# Designing against a mixed polar and greasy surface: a minibinder for an IrrE-like domain

The target is the IrrE N-terminal-like domain-containing protein from Micrococcales, and the binder is a 63-residue minibinder. Everything below, structures and outcomes alike, comes from computational prediction; nothing has been measured at the bench.

Target sequence: MSYSPWKDAEVRHPHLDIERCDIAPARGVWVRSENMILIDENLDRPWRRATLAHELAHVDLGHVSLVEGYFARRVEREADMLAARRLLGNVDVIADAVAAYPGDTAAVADQLDVPVEVLVRRVEKMHPRDRAKIEARVLRSAG

Starting binder sequence: QSKALRALQEYAAENGYMISMPDGDDDDDDDDDDDDDDAEEEEARMMLIVLLLIERYLRRRSQ

Computed backbone of the complex, before any changes:
């Protein structure tokens, strides 16, 4: 079963109000004072999923709004990494997608229902043991 | 240096709006100090639009 940020929020943050509305060009907003997350209604499905996971990561990590700078960038990277791990937590599912579309990152991301950016982020920081599982799966499919 | 962009970012921080924008969060640490006034003015305009949309939504919700 793939990760559902909506179900995750419903279980772990039942008082968090999650709404869709037109906030383009922003993708998402966590309105801390209202205990609310707004998701841009114009996003496609991969980006809607990725954006809600990202906002939930801010909530879970206890982040606060920061003026732009080194700490703001670090806070965003932390949220991005946690979101990527949740969206792509099952290494076997990643391995199956890579084996189905070897060398085609966009097709892999499509099968995993995430933006390419999320897939790249997940793989770049993946533990070598998990990376080896993916490689082994791909080799079995080639043979 | 854009005073308008900074003021809008401070407004968002004061009100607890954590806003996720595309392309403004690239993880390249580019230390290029070239001032691109058009790029900063566009970013400020986009931030203002987003803040107005958030505030309009919150106002409607509270009515």

The chemical problem is a surface of two characters. The target offers a β-strand, R27 to V31, whose backbone can pair with a strand from the binder. Around it lie greasy side chains (V29, V31, M36, L38, and P25 and A26 in a loop), but also charged and polar ones (D17, E19, D22, R32, E55, H58). H54, E55 and H58 belong to an HExxH motif, the signature of many zinc-dependent peptidases. A binder must fill the greasy parts without leaving the charges unanswered.

The starting binder answers with two helices and a short strand. Strand residues 18 and 20 pair with the target strand through their backbones. Helix 2 lays M46, V50, L53, I54, Y57 and L58 over the greasy surface, and R61 forms a salt bridge with D17. Each variant below is built on the running best, which is at first this starting design.

1. The first variant carries M18K and S20T, both on the binder's strand. M18 pairs backbone to backbone with target W30, and its side chain lies against W30, H58, H63 and V64. S20 pairs with R27 and G28 and hydrogen-bonds to E55. The combination is predicted to be strongly harmful, so the starting design remains the running best. The model no longer places either new residue with confidence, and the pair does not show which change is responsible.

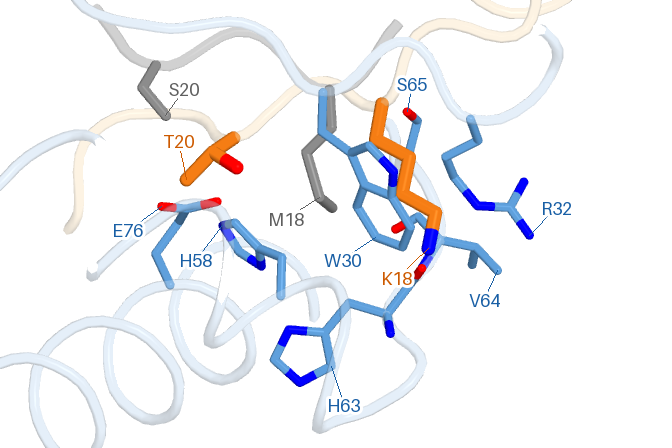
Close-up of M18K and S20T laid onto the earlier design's pose, with the old side chains gray, the new ones orange, and target residues W30, R32, H58, H63, V64, S65 and E76 blue. Only one of the repeated predictions is pictured each time, with dashes for its possible hydrogen bonds; the description keeps to bonds found in a majority of the models.

2. Here M18K comes with D26E and D28T. M18 has the contacts just described, while D26 and D28 sit in the acidic loop between the helices and have no steady contact with the target. This variant is expected to hurt badly, and the starting design stays in place. No reliable position emerges for the new side chains. The loop residues had no contacts to lose, but that alone does not prove M18K to be the cause.

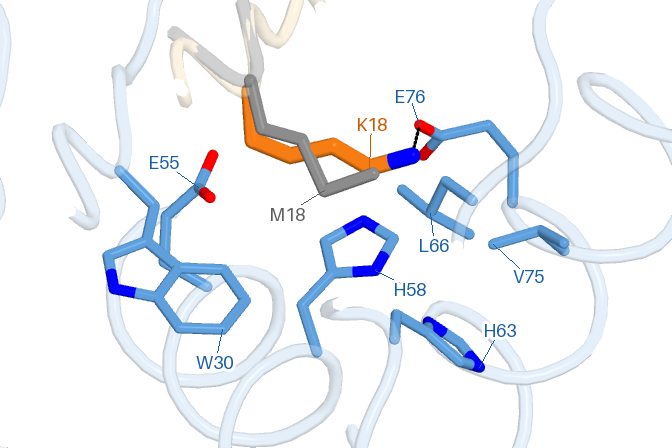
Close-up of M18K, with target residues W30, E55, H58, H63, L66, V75 and E76.

3. This variant joins Y17F, on the strand, to L58V, on helix 2. Y17 rests against target V31 and its backbone hydrogen-bonds to S65; L58 covers M36. The prediction is again strongly harmful, and the running best does not change. Neither new residue is placed dependably. Both changes are modest, one removing a hydroxyl and the other trimming a greasy side chain, so the contacts do not explain so large a loss.

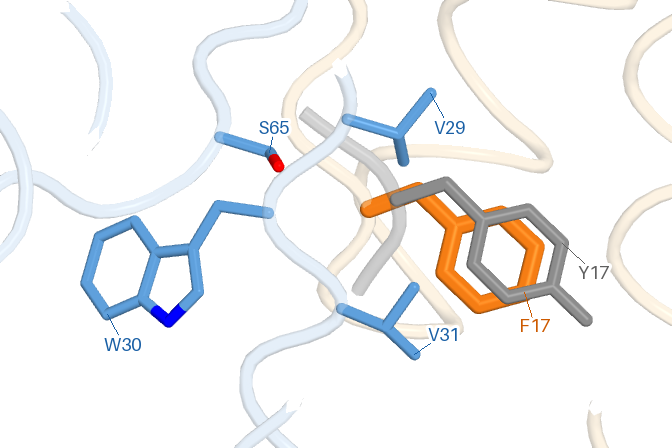
Close-up of Y17F, with target residues V29, W30, V31 and S65.

4. Three changes arrive together: M21I in the loop after the strand, and Y57R and L58M on helix 2. M21 touches P25 and A26, Y57 spans E19, C21, M36 and L38, and L58 meets M36. Together they are predicted to be very harmful, and the starting design is kept. The model offers no dependable interface for them. A likely contributor is Y57R, which puts a charge where an aromatic ring had covered C21, M36 and L38, though the other two changes are not ruled out.

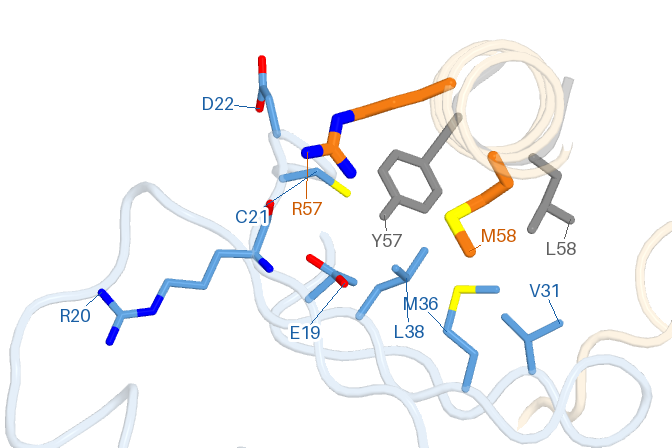
Close-up of Y57R and L58M laid onto the earlier design's pose, with target residues E19, R20, C21, D22, V31, M36 and L38.

5. Next come M18Q on the strand and P22Y in the loop that follows. M18 lies against W30 and its neighbors as before, and P22 sits on the target's R27. The variant is expected to hurt severely, so nothing is carried forward. Neither Q18 nor Y22 gets a trustworthy placement. One change swaps a greasy side chain for a polar one and the other adds a large ring, and the result cannot be divided between them.

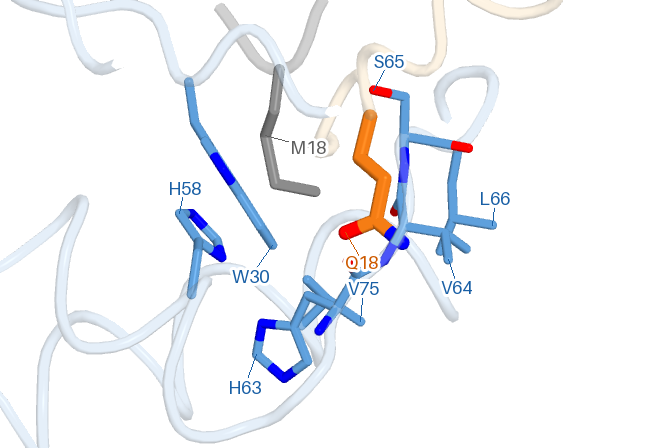
Close-up of M18Q laid onto the earlier design's pose, with target residues W30, H58, H63, V64, S65, L66 and V75.

6. This variant pairs A12N, on helix 1, with D25E, in the acidic loop. A12 only grazes target S65, and D25 has no steady partner. Even so, the pair is predicted to be strongly harmful, and the starting design remains the running best. Confidence in both new positions is lost. The contacts do not explain this: almost nothing at the interface was there to lose.

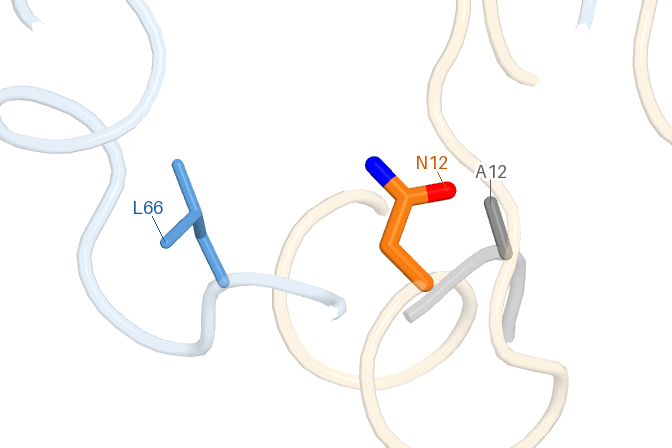
Close-up of A12N, with target residue L66.

7. G16S, M46W and R61V are tried together. G16 pairs backbone to backbone with target R32, M46 covers P25, and R61 makes a salt bridge with D17 while also lying along M36. The outcome is predicted to be severely harmful, and the running best stands. None of the three new residues is confidently placed. Valine cannot answer the negative charge of D17, which is probably part of the cost, but the other two changes may share it.

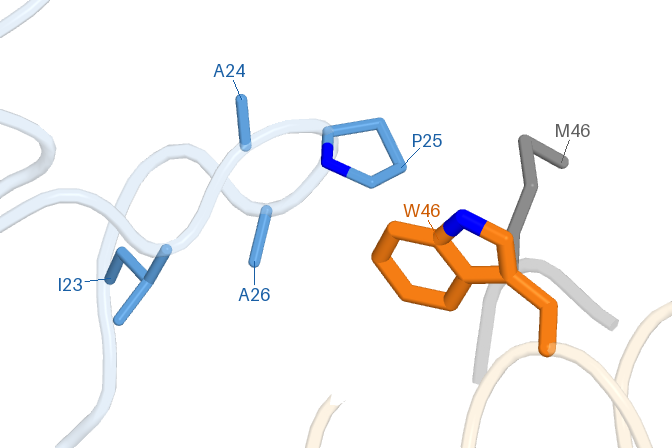
Close-up of M46W laid onto the earlier design's pose, with target residues I23, A24, P25 and A26.

8. S20T returns, now with D28T in the acidic loop and D37E at helix 2. S20 pairs with R27 and G28 and hydrogen-bonds to E55; D28 and D37 have no steady target contact. This variant is predicted to be helpful and becomes the running best, so all three changes are carried forward. T20 keeps the strand pairing and the bond to E55, and adds contact with G28 and H54 and a hydrogen bond to H54. Elsewhere, the binder's R6 gains a salt bridge with target E68. Threonine's extra methyl may account for some of the new contact, but the three changes are not separated.

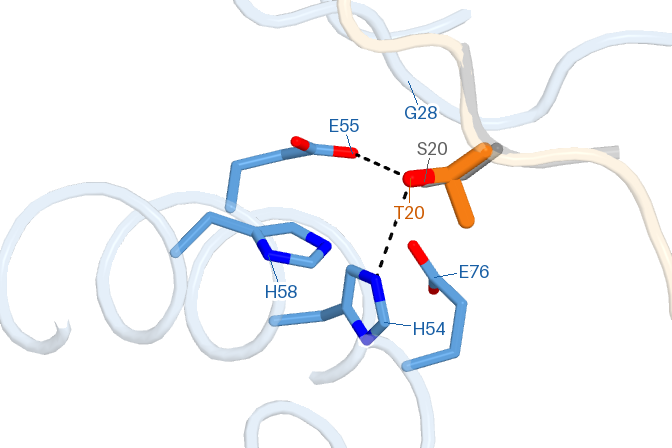
Close-up of S20T, with target residues G28, H54, E55, H58 and E76.

9. On this new base, the variant makes M18K, M46P and Y57K. M18 now rests on W30, H58 and H63, M46 on P25, and Y57 on E19, C21, M36 and L38. The set is expected to hurt badly, and it is dropped. The model cannot settle any of the three. As with Y57R, a charge replaces the ring over C21, M36 and L38, a plausible cost that this mixture does not isolate.

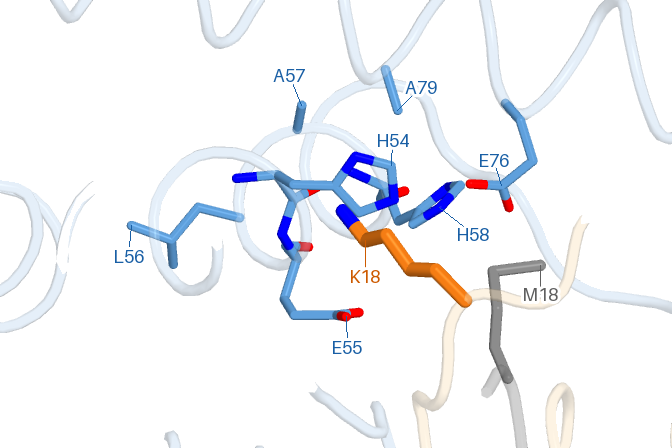
Close-up of M18K laid onto the earlier design's pose, with target residues H54, E55, L56, A57, H58, E76 and A79.

10. G16E and M18K come next, close together at the start of the strand. G16 pairs with R32 through its backbone, and M18 does the same with W30 while its side chain touches W30, H58 and H63. The pair is predicted to be strongly harmful, and the running best is unchanged. Both new residues lack a believable placement. Glutamate's charge is opposite to that of nearby R32, so simple repulsion there is not an obvious explanation.

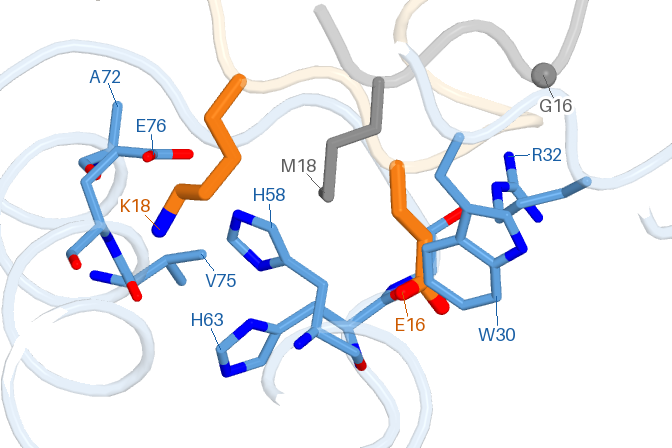
Close-up of M18K and G16E laid onto the earlier design's pose, with target residues W30, R32, H58, H63, V64, A72, V75 and E76.

11. This variant combines D23W, in the loop, with I49M and V50F on helix 2. D23 and I49 have only slight contact, with R27 and A24 respectively, whereas V50 sits firmly on P25 and A26. Together the changes are expected to be very harmful, so none is kept. No dependable pose is found for them. Tryptophan and phenylalanine are much bulkier than the residues they replace, and crowding is a possible cause.

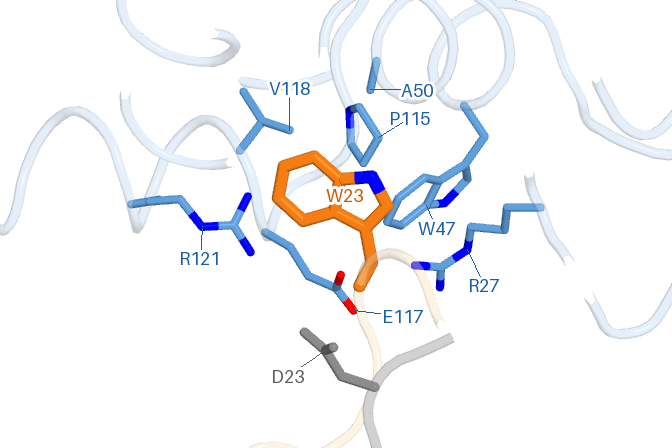
Close-up of D23W laid onto the earlier design's pose, with target residues R27, W47, A50, P115, E117, V118 and R121.

12. M18K is now joined by R61K, near the end of helix 2. M18 has its contacts with W30, H58 and H63; R61 makes salt bridges with D17 and E34 and lies against M36. The prediction is strongly harmful, and the running best stays. Neither lysine is placed with confidence. R61K preserves the positive charge, so loss of charge at that position cannot be the reason.

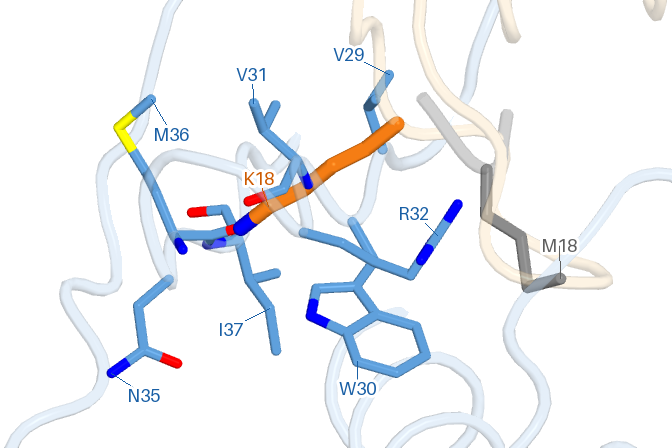
Close-up of M18K laid onto the earlier design's pose, with target residues V29, W30, V31, R32, N35, M36 and I37.

13. M18K appears with L53K, on helix 2. M18 touches W30, H58 and H63 beside its backbone pairing, and L53 covers target I23. This pair is predicted to be helpful, and both changes enter the running best. K18 keeps the pairing with W30, hydrogen-bonds to H58 and forms a salt bridge with E76. K53 still covers I23, and adds a salt bridge with D22 and a hydrogen bond to the backbone of A24. Two positive charges now meet two negative ones, which probably helps, though the pair does not show how much each contributes.

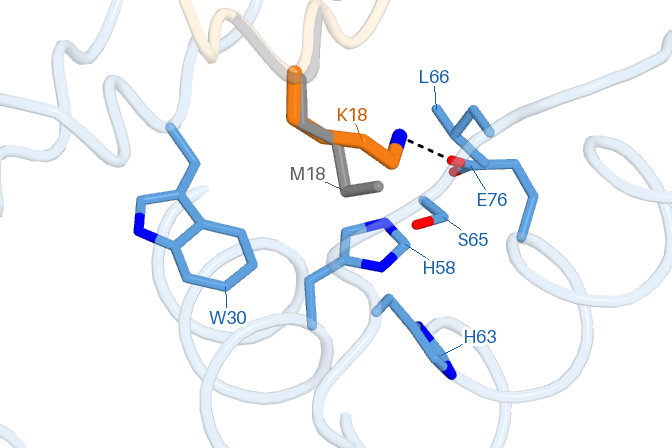
Close-up of M18K, with target residues W30, H58, H63, S65, L66 and E76.

14. G16E and R61K are now tried together. G16 pairs with R32 through its backbone, and R61 bridges to D17 and rests on M36. The variant is predicted to be harmless, about level with the running best, which is retained. E16 keeps the pairing and adds a salt bridge with R32 and a hydrogen bond to the backbone of S33. K61 bridges to both D17 and E19. The charges match well, yet the extra contacts bring no clear predicted gain.

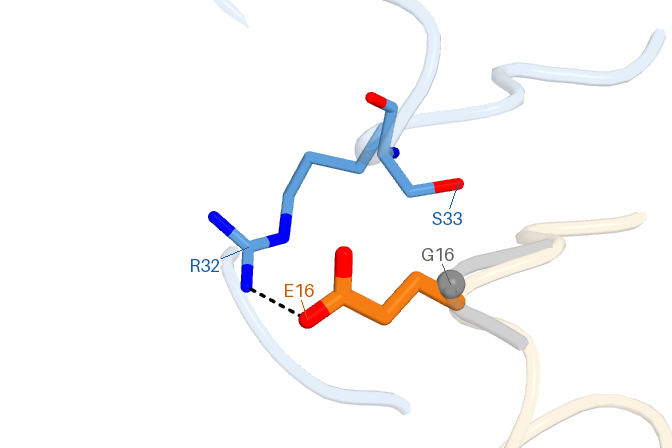
Close-up of G16E, with target residues R32 and S33.

15. G16E is paired with D26E. G16 has its backbone pairing with R32, and D26, in the acidic loop, has no steady contact. The result is expected to be neutral, and the running best is not replaced. E16 again reaches R32 and S33, while E26 touches nothing steadily. Swapping one acid for another away from the interface plausibly matters little.

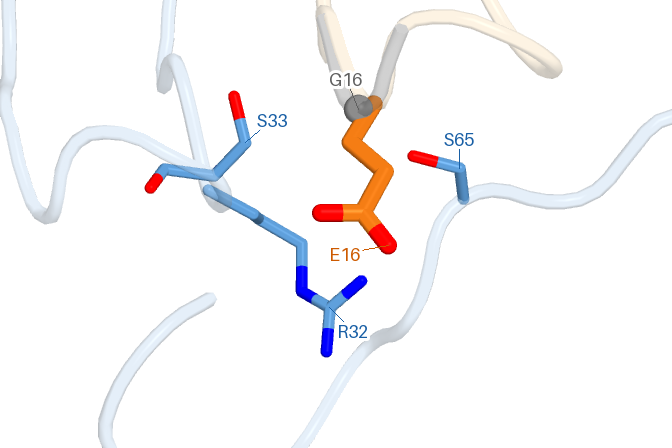
Close-up of G16E, with target residues R32, S33 and S65.

16. D26E is combined with R61K. D26 has no steady partner, and R61 holds D17 and M36. This too is predicted to make no real difference, so the running best stays as it is. E26 remains without contacts, and K61 bridges to D17 and E19 while still covering M36. Lysine keeps the positive charge, which probably explains why it is tolerated.

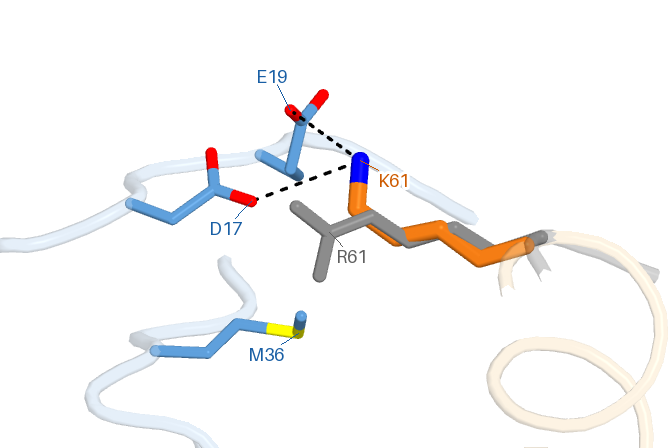
Close-up of R61K, with target residues D17, E19 and M36.

The overall best is therefore variant 13, which differs from the starting design by M18K, S20T, D28T, D37E and L53K and is predicted to be better than it.

Final binder sequence: QSKALRALQEYAAENGYKITMPDGDDDTDDDDDDDDEDAEEEEARMMLIVLLKIERYLRRRSQ

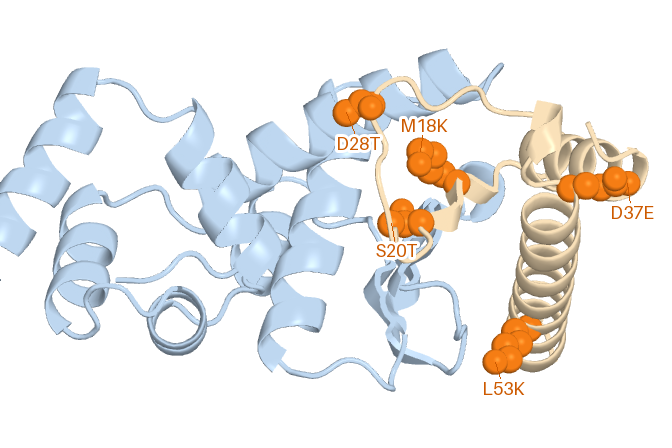
The whole final complex, with the target pale blue, the binder pale orange, and the side chains that differ from the start shown as orange spheres.

What does this target want from a binder? The predictions favor a strand, residues 16 to 20, that pairs with the target backbone from R27 to R32. Within it, position 20 suits a small hydroxyl side chain near H54 and E55; threonine is in the best design, though its own effect was never isolated. Position 18 depends on its surroundings. Lysine can reach H58 and E76, but it is predicted to fail in all five variants that lack K53 and to succeed in the one that introduces both. L53K was never tried without M18K, so the two are best treated as a pair.

On helix 2, the predictions favor greasy side chains at 46, 50, 54 and 58, over P25, A26, V29 and M36. Position 57 favors an aromatic ring over C21, M36 and L38; both variants that put a charge there are predicted to fail, though always alongside other changes. Position 61 wants a positive charge facing D17, and arginine or lysine serves. Position 53 can use lysine to meet D22. At 16, glutamate is tolerated in the final background but adds no clear benefit.

It seems wise to avoid charge at 57, loss of the positive charge at 61, and added bulk at 23 and 50, while remembering that each warning comes from combined changes. New contacts alone do not guarantee a better prediction, and the losses with Y17F and A12N show that a short contact list does not explain everything.